Researcher: The binder covers a patch of strands and neighbouring loops on an FHA domain-containing protein from Microbacteriaceae. It is a nanobody, numbered sequentially along its chain rather than by an antibody scheme.

The target sequence is: MRLPPAPVSYAIRIGSGDDIPLDVPVLLGRRPTVRGLDSGVAPRLLPVPSPTQEVSGTHLRIEQSGDAAVVTDLRSTNGTVVLRPGAQAVQLRPGESAVVLAGTVVEIGDGNIIEIIAAPIGDRREEGPE

The starting nanobody is: QVQLVESGGGLVQAGGSLRLSCAASRRTDDLRTVAWFRQAPGKEREFVAKIFWIGGSTTYGDSVKGRFTISRDKGKNTVYLQMDSLKPEDTAVYYCAARGLSHISSSYDDYDYWGQGTQVTVSS

Here is the predicted structure of the unmutated complex.
Amino acid sequence: MRLPPAPVSYAIRIGSGDDIPLDVPVLLGRRPTVRGLDSGVAPRLLPVPSPTQEVSGTHLRIEQSGDAAVVTDLRSTNGTVVLRPGAQAVQLRPGESAVVLAGTVVEIGDGNIIEIIAAPIGDRREEGPE
Amino acid sequence: QVQLVESGGGLVQAGGSLRLSCAASRRTDDLRTVAWFRQAPGKEREFVAKIFWIGGSTTYGDSVKGRFTISRDKGKNTVYLQMDSLKPEDTAVYYCAARGLSHISSSYDDYDYWGQGTQVTVSS
Repeated sequence: MRLPPAPVSYAIRIGSGDDIPLDVPVLLGRRPTVRGLDSGVAPRLLPVPSPTQEVSGTHLRIEQSGDAAVVTDLRSTNGTVVLRPGAQAVQLRPGESAVVLAGTVVEIGDGNIIEIIAAPIGDRREEGPE
Repeated sequence: QVQLVESGGGLVQAGGSLRLSCAASRRTDDLRTVAWFRQAPGKEREFVAKIFWIGGSTTYGDSVKGRFTISRDKGKNTVYLQMDSLKPEDTAVYYCAARGLSHISSSYDDYDYWGQGTQVTVSS
């Protein structure tokens, strides 16, 4: 009996900061708040610098859904730009969600650049097959 | 590819007003920001104002805040700079610049497209 391949976990990196795992949804913005929380796990609130207020209060959500990373523009004023590896950049429509790849770069204003990162989940292959 | 054409420059007395226009040569669905810069003889290029194409948020340089207003008309693919209470130190060539969506940069003066400029002269 063979174990399934290790799944991929996603994280984000804001600028040159540390990797932040997507174990819970992340809300990014100038002063993010949880509004209209549906259910499930409380999101991680990540304020970003916005000295000229180009970033909305609660600008976007990034989350892992199964094996996918998903970016959702939360009806930001100036929009969310997504640049997938090897593709042309797009600005998400207000409220739009997009499935993204590892290596995707997201830009939201005031020089805030977010990179989507994938890494293996822990030492899953330590469980010996057979 | 976008070409930018400035117009509306000229000679005006101190305290007067001018309105500059920057027309884009084609549809601008893939632009992120449009900005005005200026350069006086013997000086470095100075940031004046910028506007986000979709959201309309604006930022101004300190030397013009309160006197200049940037705006855009998406239907005409045009950005405007309303310049009021003009001073002799506002004398410069004014340049329109634009940044596309694919230009991911943290630098505020890193722009893809530039116009040829329009002269503004403010006499005392």

How do they meet?

Modeller: All the structures and outcomes here are computed, and none has been measured in an experiment. In the binder's CDR1, R32 forms a salt bridge with target E107, rests against V81, and hydrogen-bonds to Q91 and the backbone of N78. In CDR2, K50 pairs with target E54, F52 lies against target E54 and N78, and S57 hydrogen-bonds to that asparagine. Binder I54 and T59 meet target Q91 and T52, respectively. In CDR3, L101 covers target V81, V90 and Q91, S102 hydrogen-bonds to the backbone of target A89, and I104 sits on target E107 and I113.

Researcher: Taking that design as the template, what does I54E in CDR2 do?

Modeller: The mutant is predicted to bind more weakly. Isoleucine rests against target Q91, which glutamate hardly reaches. Binder I104 gains packing with target L83 and V105, but that apparently cannot compensate for trading a nonpolar contact for a charge. I54 stays.

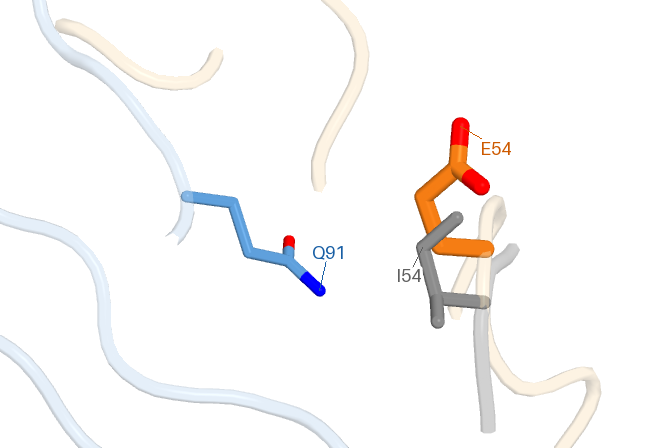
Binder replacement I54E is shown with target Q91, with the old side chain gray, the new one orange and the target residue blue. Dashes in these pictures mark polar contacts in a single prediction; the description keeps to bonds found in a majority of the models.

Researcher: What about R32K in CDR1?

Modeller: That gives a large predicted loss. Arginine links target N78, V81, Q91 and E107, whereas the lysine mutant has no reliable bound arrangement. Lysine keeps the charge, so arginine's reach and its flat, hydrogen-bonding guanidinium group probably matter. The template is unchanged.

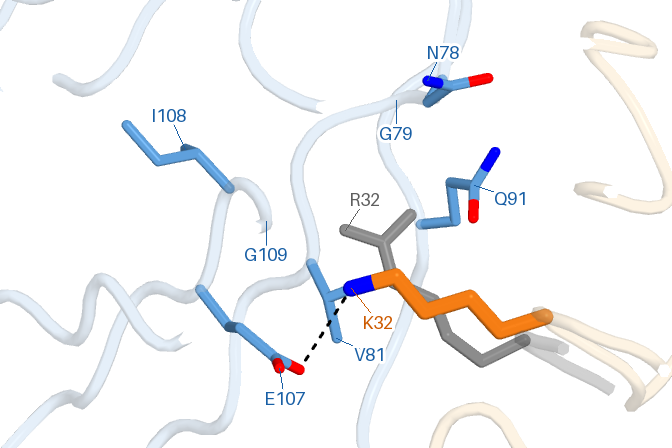
Binder R32K is shown with target residues including N78, V81, Q91 and E107.

Researcher: And G55S in CDR2?

Modeller: This mutant is predicted to bind more tightly, and it becomes the template. Glycine only grazes the target loop at T77 and N78, while serine hydrogen-bonds to N78. A small hydroxyl plausibly suits this polar loop. Packing also appears between binder L101 and target A89, and between binder I104 and target V105.

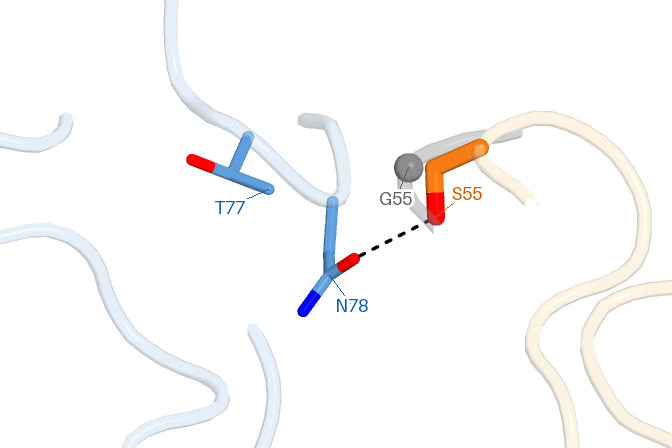
Binder G55S is shown with target T77 and N78.

Researcher: How does R32Y fare on that template?

Modeller: It is predicted to bind far more weakly, so R32 stays. The mutant cannot be placed on the target with confidence. Tyrosine is unable to replace the salt bridge to target E107, and its rigid ring probably cannot reproduce the hydrogen bonds to N78 and Q91.

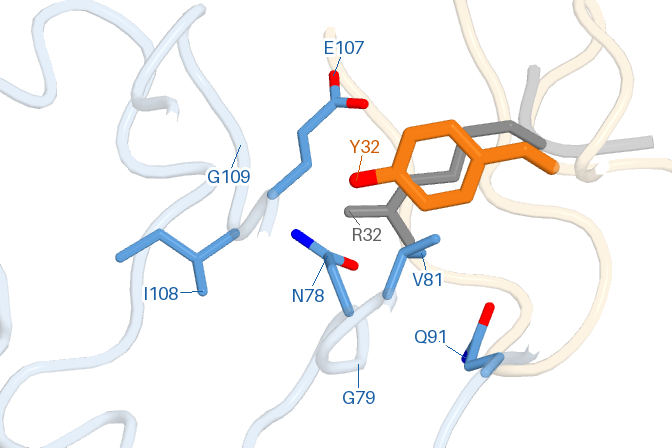
Binder R32Y appears with target residues including N78, V81, Q91 and E107.

Researcher: What happens with S55Q?

Modeller: Predicted binding is about the same, and the template keeps serine. Glutamine exchanges the hydrogen bond to target N78 for packing there and a hydrogen bond to target Q91. Meanwhile, binder L101 loses its packing against target A89 and V90. These changes may cancel out, suggesting that either polar side chain can find a partner here.

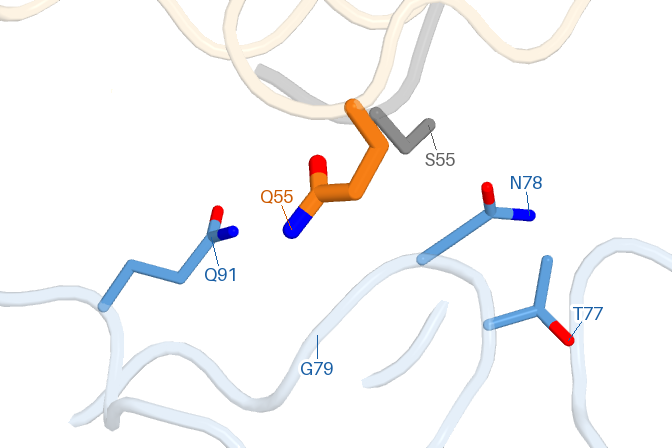
Binder S55Q is shown with target T77, N78, G79 and Q91.

Researcher: What does K50G do in CDR2?

Modeller: The predicted loss is large, and K50 is retained. Glycine removes the side chain that forms the salt bridge to target E54, and no dependable complex emerges. The added backbone flexibility may also unsettle the base of CDR2.

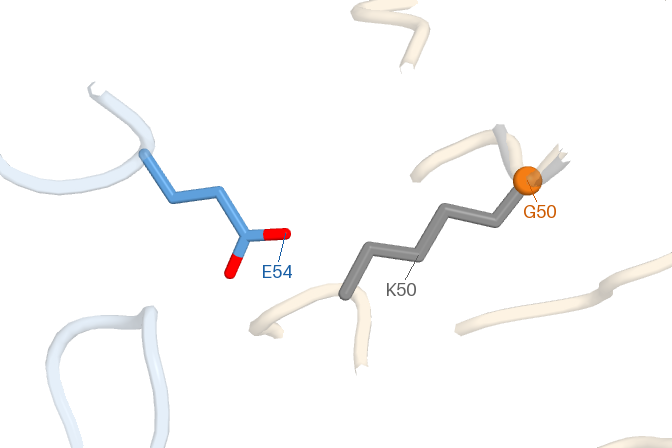
Binder K50G, laid onto the earlier design's pose, is shown with target E54.

Researcher: In CDR3, how about L101D?

Modeller: This mutant is predicted to bind much more weakly and is set aside. The template's leucine lies against target A89, V90 and Q91, while aspartate only skims V81, V90 and Q91. A carboxylate probably suits this largely nonpolar patch poorly. Contacts shift elsewhere too: binder R32 and T59 gain hydrogen bonds to the target backbone, but R32 loses its bond to target Q91, as binder S55 does to target N78.

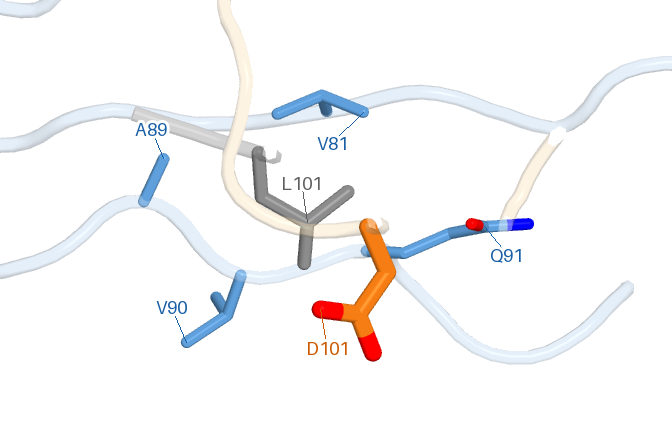
Binder L101D is shown with target V81, A89, V90 and Q91.

Researcher: And L101V?

Modeller: It also brings a large predicted loss, so leucine remains. There is no trustworthy pose to inspect, but the shorter, beta-branched valine may fail to reach across target A89, V90 and Q91. Being nonpolar seems insufficient without leucine's length and shape.

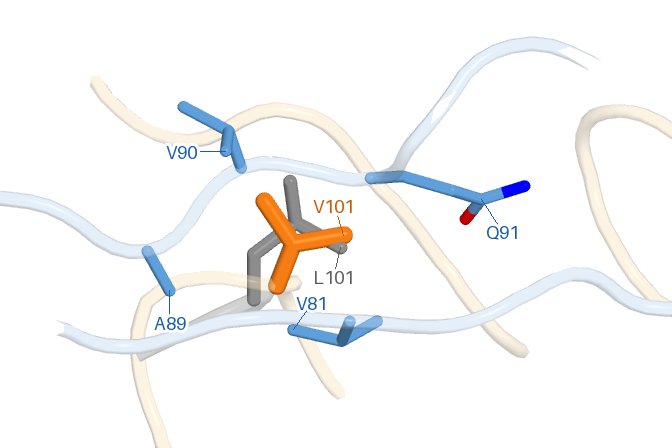
Binder L101V appears with target V81, A89, V90 and Q91.

Researcher: What comes of F52P in CDR2?

Modeller: Binding is predicted to be far weaker, and the template keeps F52. The ring that lies against target E54 and N78 is gone, and the mutant's placement is uncertain. Proline offers much less packing surface and may also distort the CDR2 backbone.

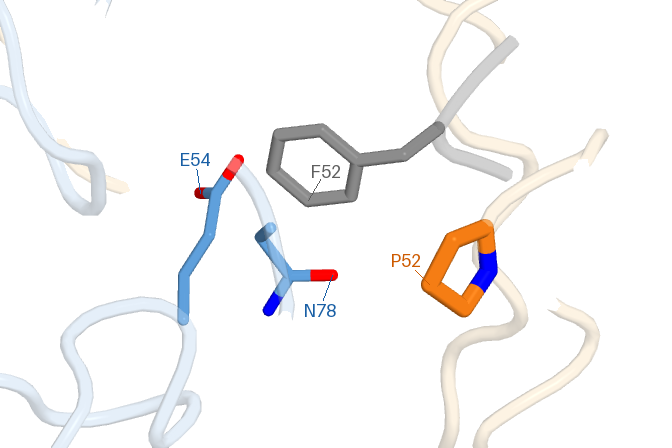
Binder F52P is shown with target E54 and N78.

Researcher: How does K50S compare with the template?

Modeller: It is a predicted loss, so lysine stays. Serine scarcely contacts target E54 and cannot form the salt bridge, and binder I54 loses its packing with target Q91. Both replacements of K50 point to the value of the charge pair. Serine's smaller penalty may reflect a steadier backbone than glycine gives.

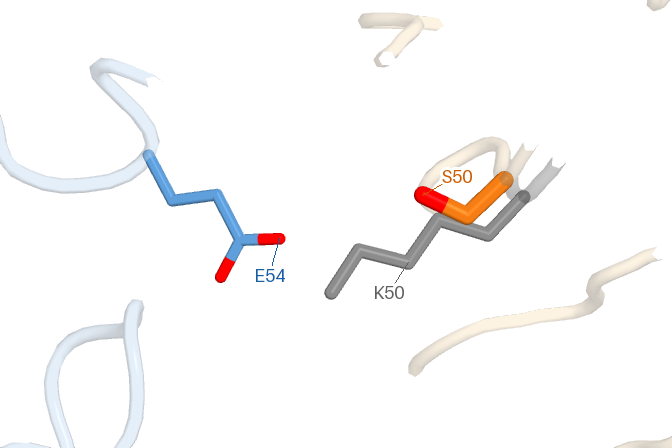
Binder K50S is shown with target E54.

Researcher: What about S106T in CDR3?

Modeller: The mutant is predicted to bind far more weakly and is not carried forward. Serine only brushes target G111 and I113, yet with threonine no convincing complex is found. Those faint contacts do not explain the result, though branching near the backbone might disturb the loop.

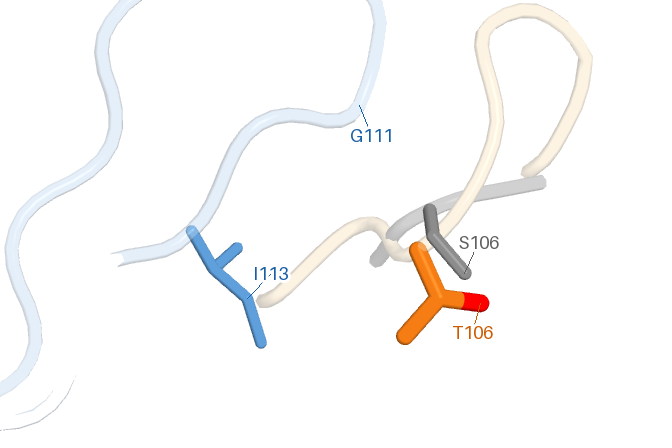
Binder S106T is shown with target G111 and I113.

Researcher: And at the neighbouring position, S105W?

Modeller: A predicted loss follows, leaving the template as it is. Serine makes marginal contact with target G111 and I113, and tryptophan only grazes L83 and I113. Binder I104 gains packing with target L83, while binder I54 loses it with target Q91. The ring seems to add bulk without finding a snug fit.

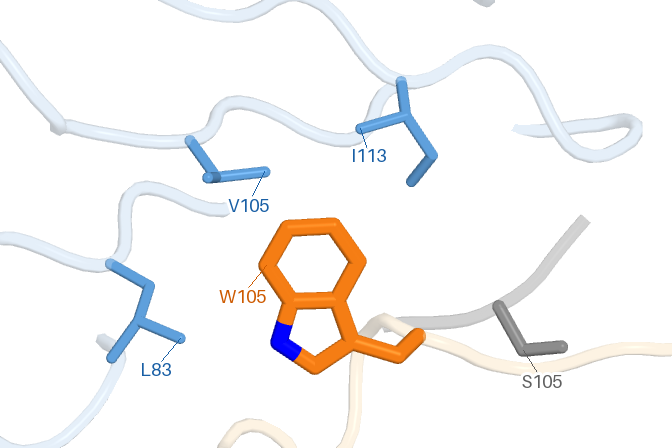
Binder S105W is shown with target L83, V105 and I113.

Researcher: What is the effect of S102T, also in CDR3?

Modeller: It is predicted to bind much more weakly, so S102 is kept. In this template serine lightly touches target L83 and A89, and threonine keeps only the light touch on A89. Binder I104 gains packing with target L83, but binder L101 and I54 lose theirs with target A89 and Q91, respectively. The extra methyl group may shift how the loops sit.

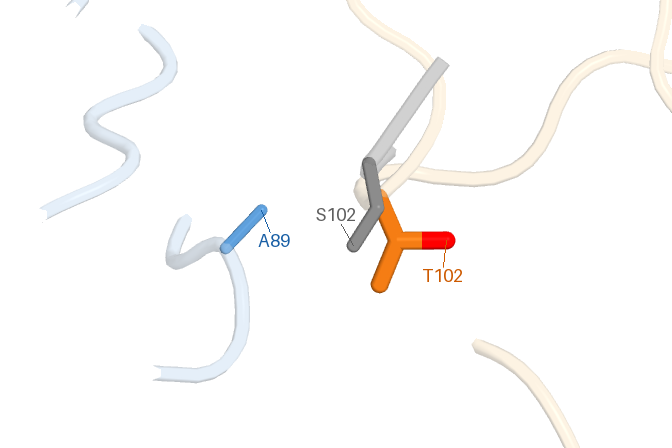
Binder S102T is shown with target A89.

Researcher: What does R32K do now that the template carries G55S?

Modeller: Again the predicted loss is large, and arginine stays. Its network with target N78, V81, Q91 and E107 gives way to a complex that cannot be modelled reliably. The hydrogen bond from binder S55 apparently does not make arginine dispensable.

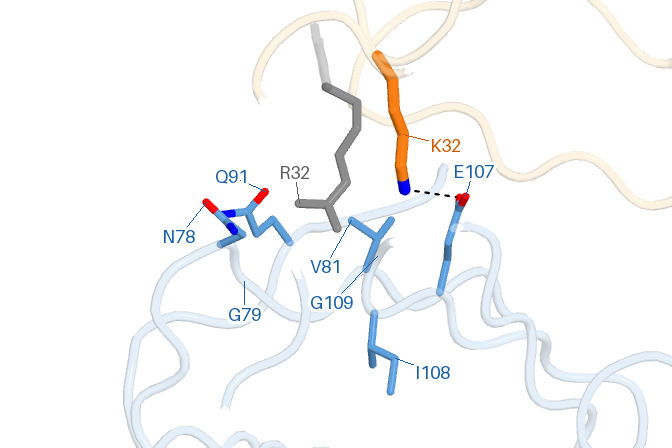
Binder R32K is drawn with target residues including N78, V81, Q91 and E107.

Researcher: How about S106P?

Modeller: This replacement gives a predicted gain and joins the template. Where serine only brushes target G111 and I113, proline settles against I113. Its nonpolar ring suits isoleucine, and it may hold CDR3 in a favorable shape that threonine does not support. Binder I104 also gains packing with target L83, though that happens in some losing mutants too.

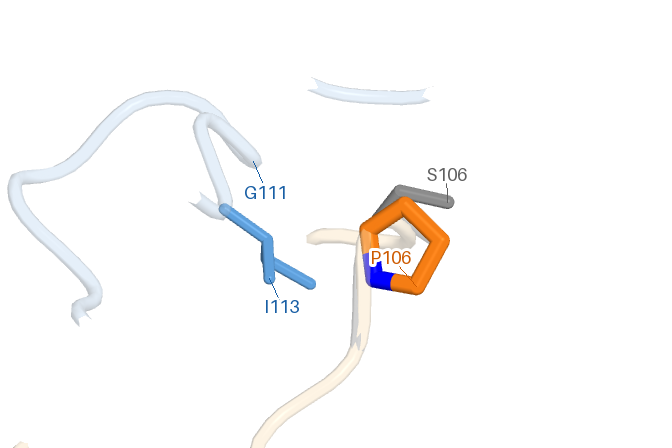
Binder S106P is shown with target G111 and I113.

Researcher: Which design is best overall?

Modeller: The one carrying G55S and S106P. It is predicted to bind far more tightly than the starting nanobody, and its interface is modelled with confidence.

Its sequence is: QVQLVESGGGLVQAGGSLRLSCAASRRTDDLRTVAWFRQAPGKEREFVAKIFWISGSTTYGDSVKGRFTISRDKGKNTVYLQMDSLKPEDTAVYYCAARGLSHISPSYDDYDYWGQGTQVTVSS

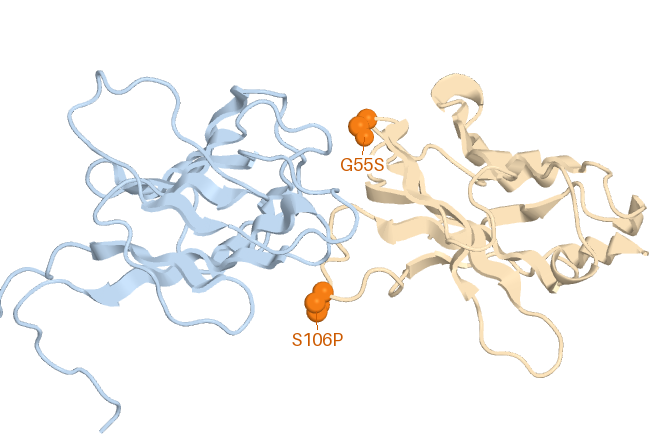
The whole final complex is shown with the target pale blue, the binder pale orange, and the side chains from G55S and S106P as orange spheres.

Researcher: So what does this target want from a binder?

Modeller: The predictions favor positive partners for its glutamates: arginine at binder position 32 for target E107 and the nearby hydrogen bonds, and lysine at binder position 50 for target E54. They favor nonpolar packing from the binder's aromatic F52 over target E54 and N78, its I54 against target Q91, and its L101 across target V81, A89 and V90. Binder S57, T59 and I104 also make contacts, but no replacement tests them.

The predicted gains come where contact is initially faint: a small hydrogen-bonding side chain at binder position 55 for target N78, and proline at binder position 106 for target I113. In the binder, the predictions argue against lysine or tyrosine at 32, losing the lysine at 50, proline at 52, acidic side chains at 54 or 101, and tryptophan at 105. They also disfavor valine at 101 and threonine at 102 or 106, however conservative those replacements look.